Scientist: The target is a DUF2262 domain-containing protein from Clostridia: MAEEPGKCRYIMGILEKNKKSKGTAFVYDENNDYYKMEINGIEFVCDSIHSDYEKHAVELAQAYEKRLPDIVDYLMPDIKEMFGITNPDVIANSLGKPSIDLDRGTLTYLEHTMDSLHIIEMEFDGIFTAFYNSCIDG

The starting design is a 78-residue minibinder: RPPRRAGRMKIEAEIDYPEGTVVVFRDDAGNVQVKAYPADKPRFEQRPRYNRYLYDADDASPEAIAAAVAEAREVLRQ

Computed backbone of the complex, before any changes:
Amino acid sequence: MAEEPGKCRYIMGILEKNKKSKGTAFVYDENNDYYKMEINGIEFVCDSIHSDYEKHAVELAQAYEKRLPDIVDYLMPDIKEMFGITNPDVIANSLGKPSIDLDRGTLTYLEHTMDSLHIIEMEFDGIFTAFYNSCIDG
Amino acid sequence: RPPRRAGRMKIEAEIDYPEGTVVVFRDDAGNVQVKAYPADKPRFEQRPRYNRYLYDADDASPEAIAAAVAEAREVLRQ
């Protein structure tokens, strides 16, 4: 018996993306070619708007400050190696505006102030339940 | 040190199977990430059961991506 094919959805051009933004809090950012929304100083981005994304963005935004010390602890080995900074409070204050990719489950700090060459990124699941695949990429 | 990735990785494809969803991400440099999630929870609320980077642009051929997608689906079946 032939294997059942999957239902495939490809991300189409800008016109289809604009139509999909209607009826949600996400706004299409033409310069960056993604949908975005902001809650509590956290940017949330995606290429494909799923119906549960607004609820999950709210939950993540509400949890972020409480989880931030654990995020800092997780990033600490990479930050120490790259920038020589080990004070958790200094790190937390230096990370800048977080950007969360709802499609990939990534947390990215594009606006950190530890240097001008690198980004800091990590993956997570749930409401910051587990962390993995941290990197500082330049 | 590896060179900086070319921008944000974006969704290239989302493939819904009865066993779960396989998602293909690509950046401007042609690097690819393939993730797979079981069907029993929203994707966002669970750890992927498959997470593979095809990181060298020569290794991210259409054939290699298709093989990674097939491998990801097989993982979801187990």

Where does it sit?

Colleague: Every structure and outcome here is a computed prediction, untested by experiment. The binder's first strand pairs with the target's backbone at Lys7 and Arg9. In the preceding loop, binder Arg8 rests against target Tyr34 and Val45 and forms salt bridges with target Asp47, Asp101 and Asp103. The binder's other strands meet target Asp103, Arg104 and Glu123, and its Phe44 loop reaches target His56.

Scientist: What does p.Pro3Asp/p.Arg8Ile do to the binder?

Colleague: It is predicted to impair binding severely, leaving no reliable pose. Binder Pro3 only grazes target Asp137, whereas Arg8 engages a cluster of aspartates that isoleucine cannot pair with. Losing that charge is the likelier cause, though the substitutions come together.

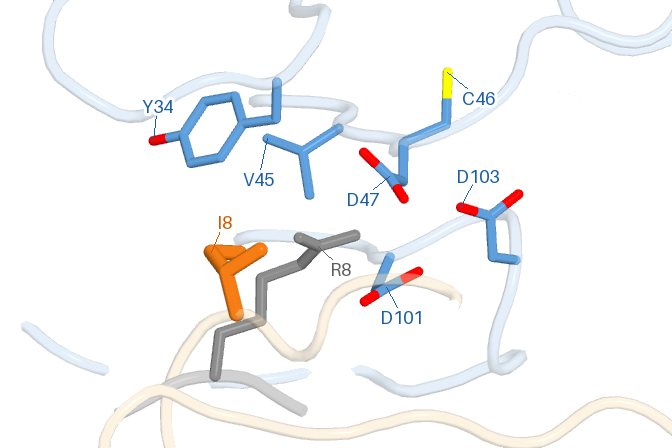
Binder p.Arg8Ile near target Tyr34, Asp47, Asp101 and Asp103, with the old side chain gray, the new one orange and target residues blue. Throughout, dashed lines are the polar contacts of just the one model drawn; a bond that most other predictions lack is treated as absent in the text.

Scientist: How about p.Arg4Asp?

Colleague: It scores about level with the start, which stays in place. Binder Arg4 lies against target Gly138, and aspartate makes no lasting contact, so that loop interaction seems dispensable.

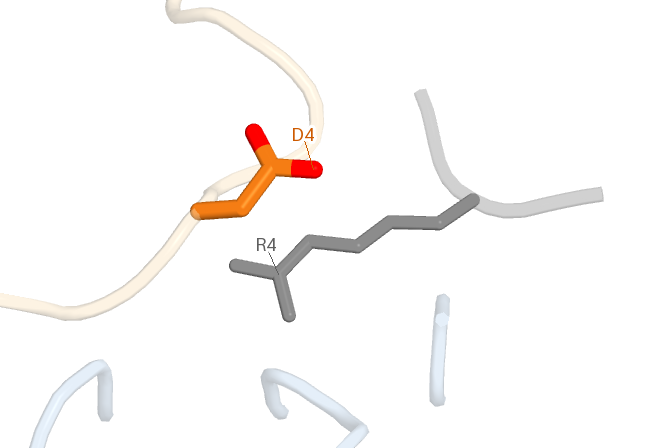
Binder p.Arg4Asp, with the old binder overlaid on the new pose and no target residue near enough to draw.

Scientist: And p.Arg1Val?

Colleague: It is computed to be neutral and is not kept. Neither side chain at the binder's tip settles against the target.

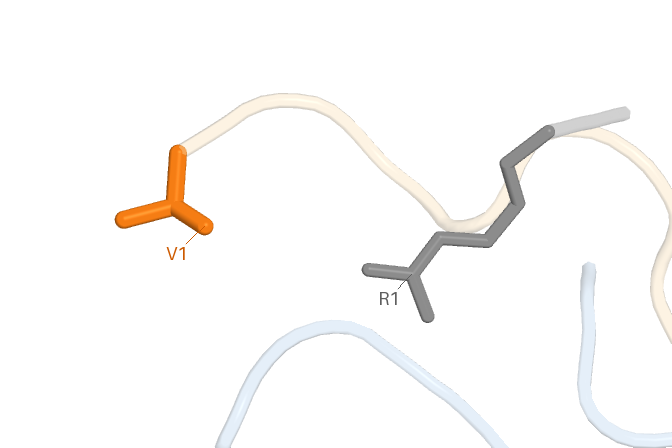
Binder p.Arg1Val, with the old binder overlaid on the new pose and no target residue in range.

Scientist: What happens with p.Pro42Lys/p.Gln46Arg?

Colleague: The mutant is predicted to bind worse than the start. Binder Lys42 gains a salt bridge to target Asp52 where proline has no stable contact, and position 46 still only brushes target Asp125. Elsewhere, binder Arg73 loses its hydrogen bond to the backbone of target Glu4. Proline may help shape this loop, and a new salt bridge need not bring a net gain.

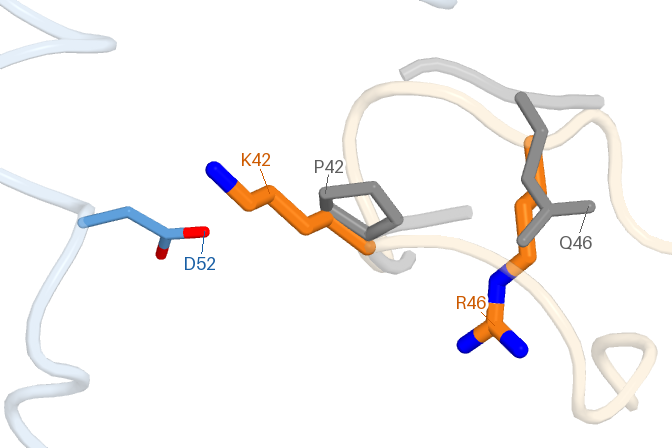
Binder p.Pro42Lys/p.Gln46Arg with target Asp52.

Scientist: What about p.Arg5Asp/p.Arg8Leu?

Colleague: It is computed to be strongly unfavorable, and the binder cannot be placed with confidence. Binder Arg5 hardly reaches target Asp137, so suspicion again falls on Arg8. Leucine can mimic arginine's nonpolar stem but not its salt bridges.

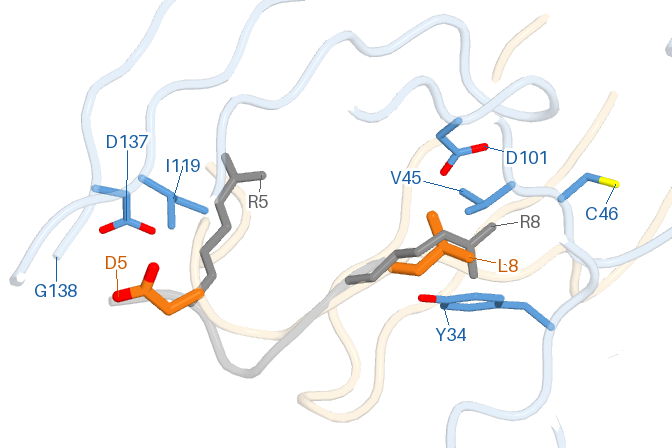
Binder p.Arg5Asp/p.Arg8Leu with target Tyr34, Val45, Asp101 and Asp137.

Scientist: And p.Ile15Tyr/p.Phe44Asn?

Colleague: This scores far below the start, with no dependable pose. Originally, binder Ile15 fits against target Gly6 and Cys8, while binder Phe44 leans on target His56 and shares a backbone hydrogen bond with target Gly126. Tyrosine may crowd the paired strands, and asparagine lacks the ring's packing surface. Either could be responsible.

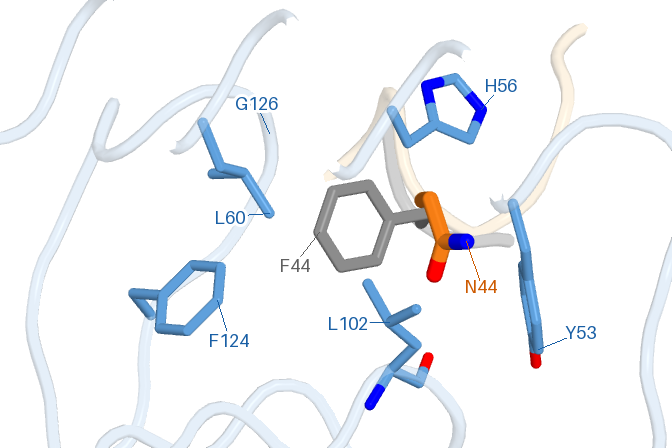
Binder p.Phe44Asn with target Tyr53, His56, Phe124 and Gly126.

Scientist: How does p.Arg4Lys/p.Phe25Trp fare?

Colleague: It is predicted to improve binding and becomes the best design so far. On the binder's second strand, Trp25 covers target Asp103 and Arg104, as phenylalanine does. Binder Lys4 gives up arginine's contact with target Gly138 and just skims target Asp137. The larger ring plausibly covers its patch more fully, but neither substitution is tested alone.

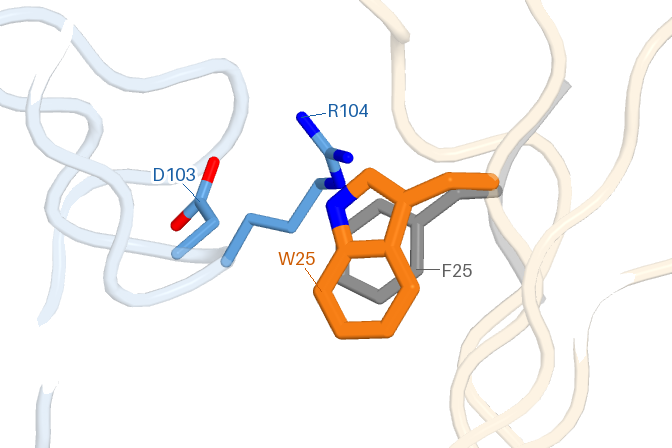
Binder p.Phe25Trp with target Asp103 and Arg104.

Scientist: From there, what does p.Arg8Val/p.Ile11Leu do?

Colleague: It is predicted to destabilize the complex greatly, and no trustworthy pose emerges. Valine cannot reproduce binder Arg8's salt bridges to target Asp47 and Asp101. Leucine may also fit less well where binder Ile11 nestles against target Ile11, Asp47 and Asp103. Three nonpolar replacements of Arg8 now share this result, although each has a companion substitution.

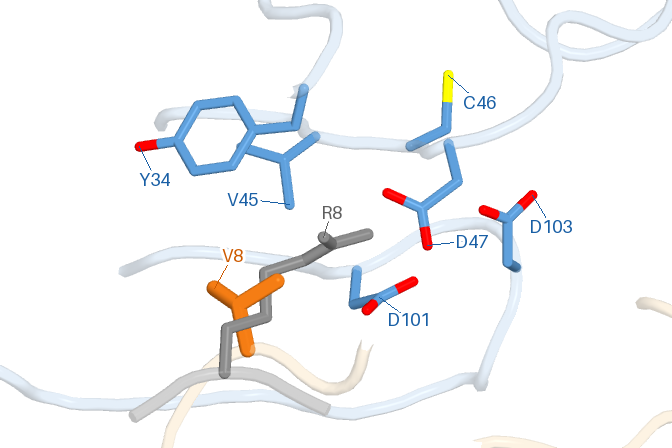
Binder p.Arg8Val, overlaid on the earlier design's pose, with target Tyr34, Val45, Asp47 and Asp101.

Scientist: What about p.Glu14Ile/p.Glu45Leu?

Colleague: The pair is computed to be favorable, and both are carried forward. Binder Ile14 keeps the backbone bond and packing with target Arg9 and adds packing on target Tyr10. Glutamate's salt bridge to that arginine goes, but so does its like-charge approach to target Asp103. Binder Leu45 lightly touches target His56 and Gly126, where glutamate has no regular partner, and binder Phe44 gains target His50. Better packing and less repulsion may together outweigh the lost bridge.

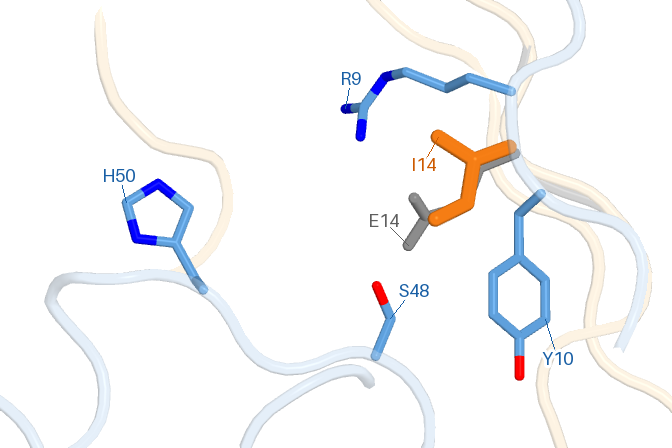
Binder p.Glu14Ile with target Arg9, Tyr10, Ser48 and His50.

Scientist: And p.Lys35Arg/p.Arg43Tyr?

Colleague: The mutant scores far below the best design so far. Binder Arg35 retains lysine's salt bridge to target Glu123 and hydrogen bond to the backbone of target Arg104, but brings its charge close to that arginine's. Binder Tyr43 removes a like-charge approach to target Arg9 yet only grazes target Tyr53 and Asp103. Binder Gln33 and Asn51 lose their bonds to target Glu123, and binder Trp25 loses target Asp103. The bulkier Arg35 may disturb this polar network, though Tyr43 could share the blame.

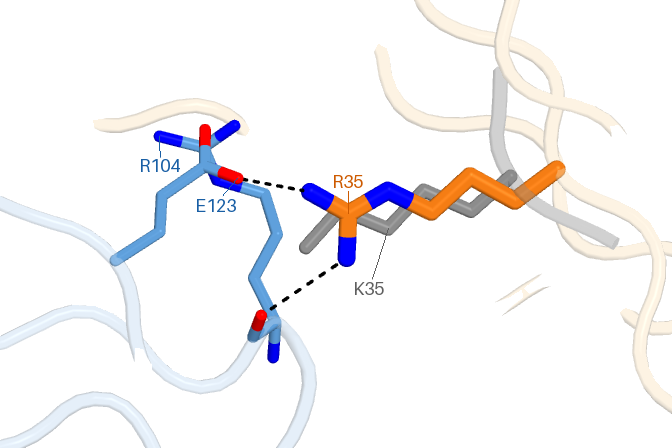
Binder p.Lys35Arg with target Arg104 and Glu123.

Scientist: What does p.Ile14Val do?

Colleague: It is predicted to bind much worse. Valine preserves the backbone bond to target Arg9 but loses the packing on target Arg9 and Tyr10, and binder Lys10 loses a hydrogen bond to target Asn32. Both side chains suit a strand, so isoleucine's extra carbon apparently supplies the necessary reach.

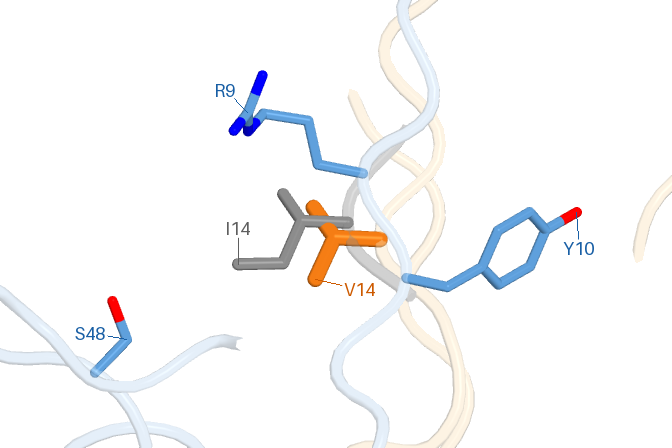
Binder p.Ile14Val with target Arg9, Tyr10 and Ser48.

Scientist: How about p.Gln33Glu/p.Arg52Val?

Colleague: It is computed to be unfavorable. Binder Gln33 hydrogen-bonds to target Arg104 and Glu123, as an amide can both accept and donate. Glutamate forms a salt bridge with the first but puts negative charge beside the second, and neighboring hydrogen bonds from binder Lys35 and Asn51 disappear. Binder position 52 has no persistent target contact either way, making Glu33 the likelier cause.

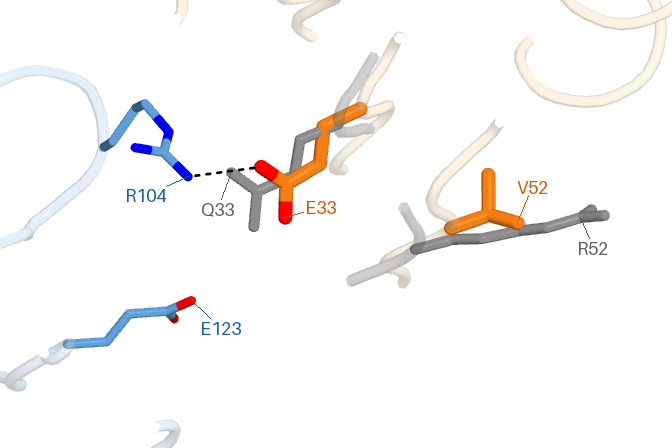
Binder p.Gln33Glu/p.Arg52Val with target Arg104 and Glu123.

Scientist: And p.Glu12Gln/p.Arg43Tyr?

Colleague: This scores below the best design so far. Binder position 12 brushes target Tyr10 before and after, while binder Tyr43 trades arginine's proximity to target Arg9 for faint contact with target Tyr53 and Asp103. These contacts do not explain the decline.

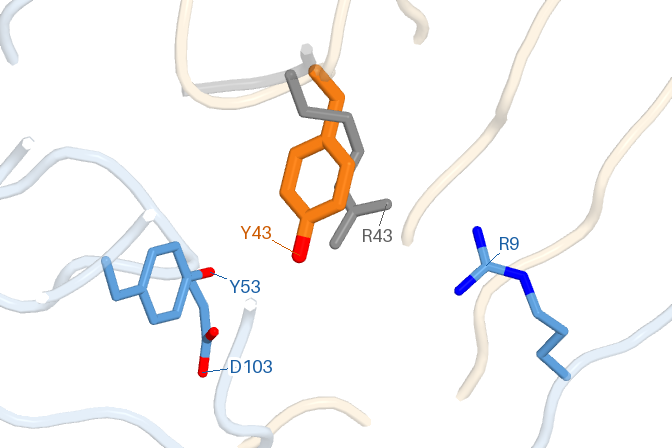
Binder p.Arg43Tyr with target Arg9, Tyr53 and Asp103.

Scientist: What happens with p.Asp16Asn/p.Asn51Ser?

Colleague: It is predicted to impair binding sharply, leaving the pose uncertain. Binder Asp16 pairs with the backbone of target Lys7 and forms a salt bridge with target Arg9, which neutral asparagine cannot replace. Binder Asn51 hydrogen-bonds to target Glu123, and serine may be too short. Their shares cannot be separated.

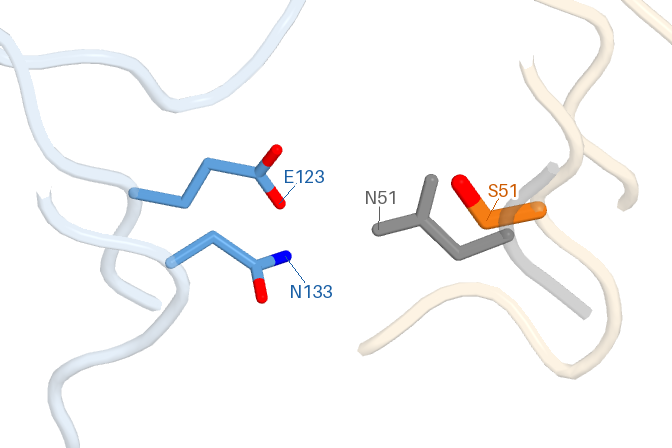
Binder p.Asn51Ser with target Glu123 and Asn133.

Scientist: What about p.Gln33Glu/p.Asn51Ser?

Colleague: The combination is predicted to destabilize the complex. Binder Glu33 again pairs with target Arg104 while sitting near the like charge of target Glu123. Binder Ser51 lacks asparagine's bond to that glutamate, and binder Tyr53 loses its own. Both Glu33 mutants thus suggest that this patch prefers a neutral amide.

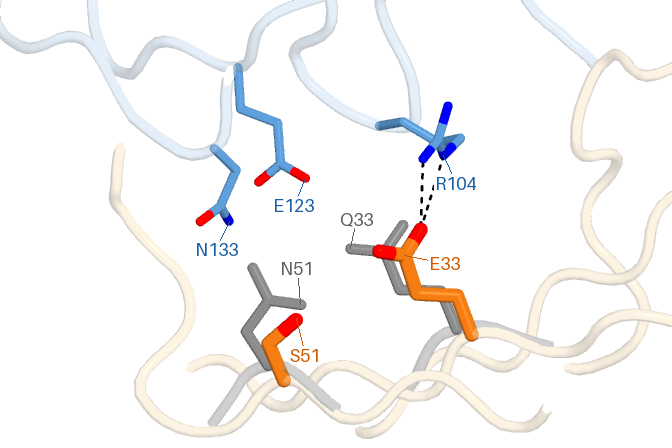
Binder p.Gln33Glu/p.Asn51Ser with target Arg104, Glu123 and Asn133.

Scientist: And p.Glu12Gln alone?

Colleague: It is predicted to stabilize the complex and becomes the best design so far. Binder Gln12 still brushes target Tyr10 and now also target Ile11 and Met12. Such light contacts explain little, though shedding a negative charge may suit this acidic target. Since the same substitution loses when paired with p.Arg43Tyr, tyrosine appears to be that mutant's liability.

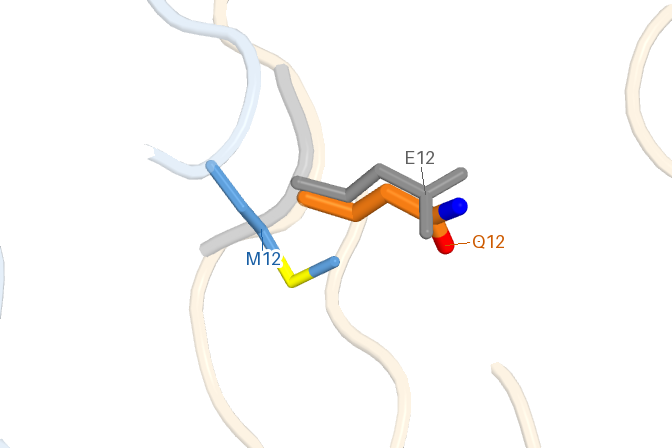
Binder p.Glu12Gln with target Met12.

Scientist: How does p.Leu45Ser fare?

Colleague: It scores below the best design so far. Leucine's glancing contact with target His56 gives way to an equally faint one with target Gly126. The binder loop may benefit from nonpolar bulk, but the contacts offer little evidence.

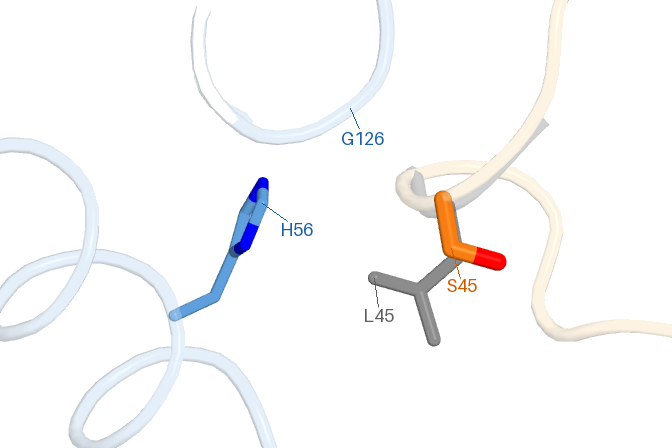
Binder p.Leu45Ser with target His56 and Gly126.

Scientist: And p.Leu45Asn?

Colleague: It is predicted to bind worse. Asparagine skims target His56 just as leucine does, so the contacts give no reason. Being similar in size, it suggests that leucine's nonpolar character matters, which also fits serine.

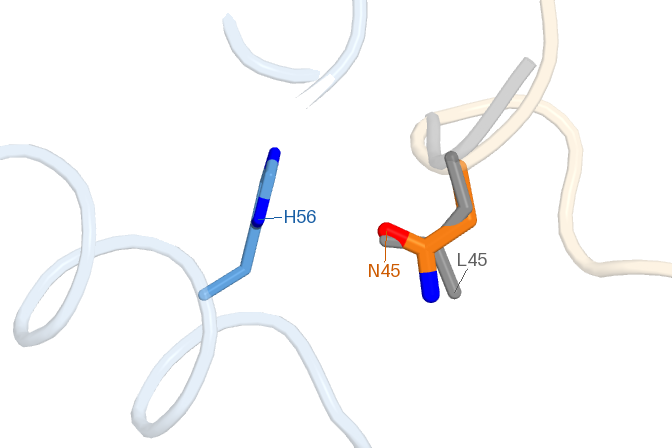
Binder p.Leu45Asn with target His56.

Scientist: Which design is best overall?

Colleague: The one carrying p.Arg4Lys/p.Glu12Gln/p.Glu14Ile/p.Phe25Trp/p.Glu45Leu. It scores far above the start, with a confidently predicted interface. Its sequence is: RPPKRAGRMKIQAIIDYPEGTVVVWRDDAGNVQVKAYPADKPRFLQRPRYNRYLYDADDASPEAIAAAVAEAREVLRQ

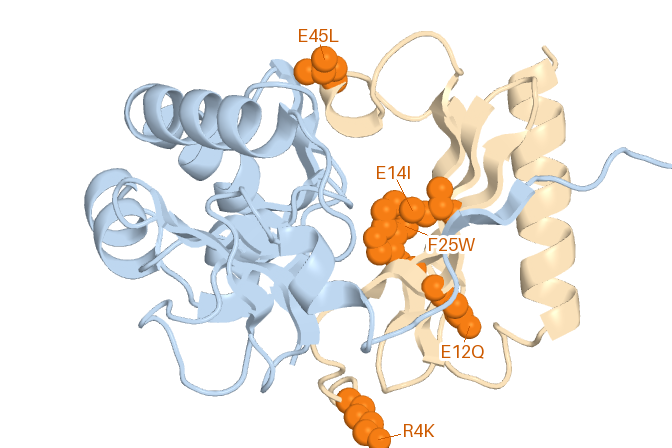
The final complex, with the target pale blue, the binder pale orange and side chains that differ from the start as orange spheres.

Scientist: What does this target want from a binder?

Colleague: The predictions favor arginine at binder position 8, facing target Asp47 and Asp101, followed by a strand paired with target Lys7 and Arg9. Along that binder strand they favor neutral Gln12, an isoleucine at 14 that reaches target Arg9 and Tyr10, and probably nonpolar Ile11 and Ile15 and acidic Asp16. Around target Arg104 and Glu123, they favor a large ring at binder position 25 and hydrogen bonds from binder Gln33, Lys35, Asn51 and Tyr53. Near target His56, they favor the binder's aromatic Phe44 and nonpolar Leu45.

Single substitutions argue against an acid at binder position 12, a shorter side chain at 14 and a small polar one at 45. Paired substitutions argue against tyrosine at 43 and, less conclusively, against a nonpolar residue at 8, an acid at 33 and arginine at 35.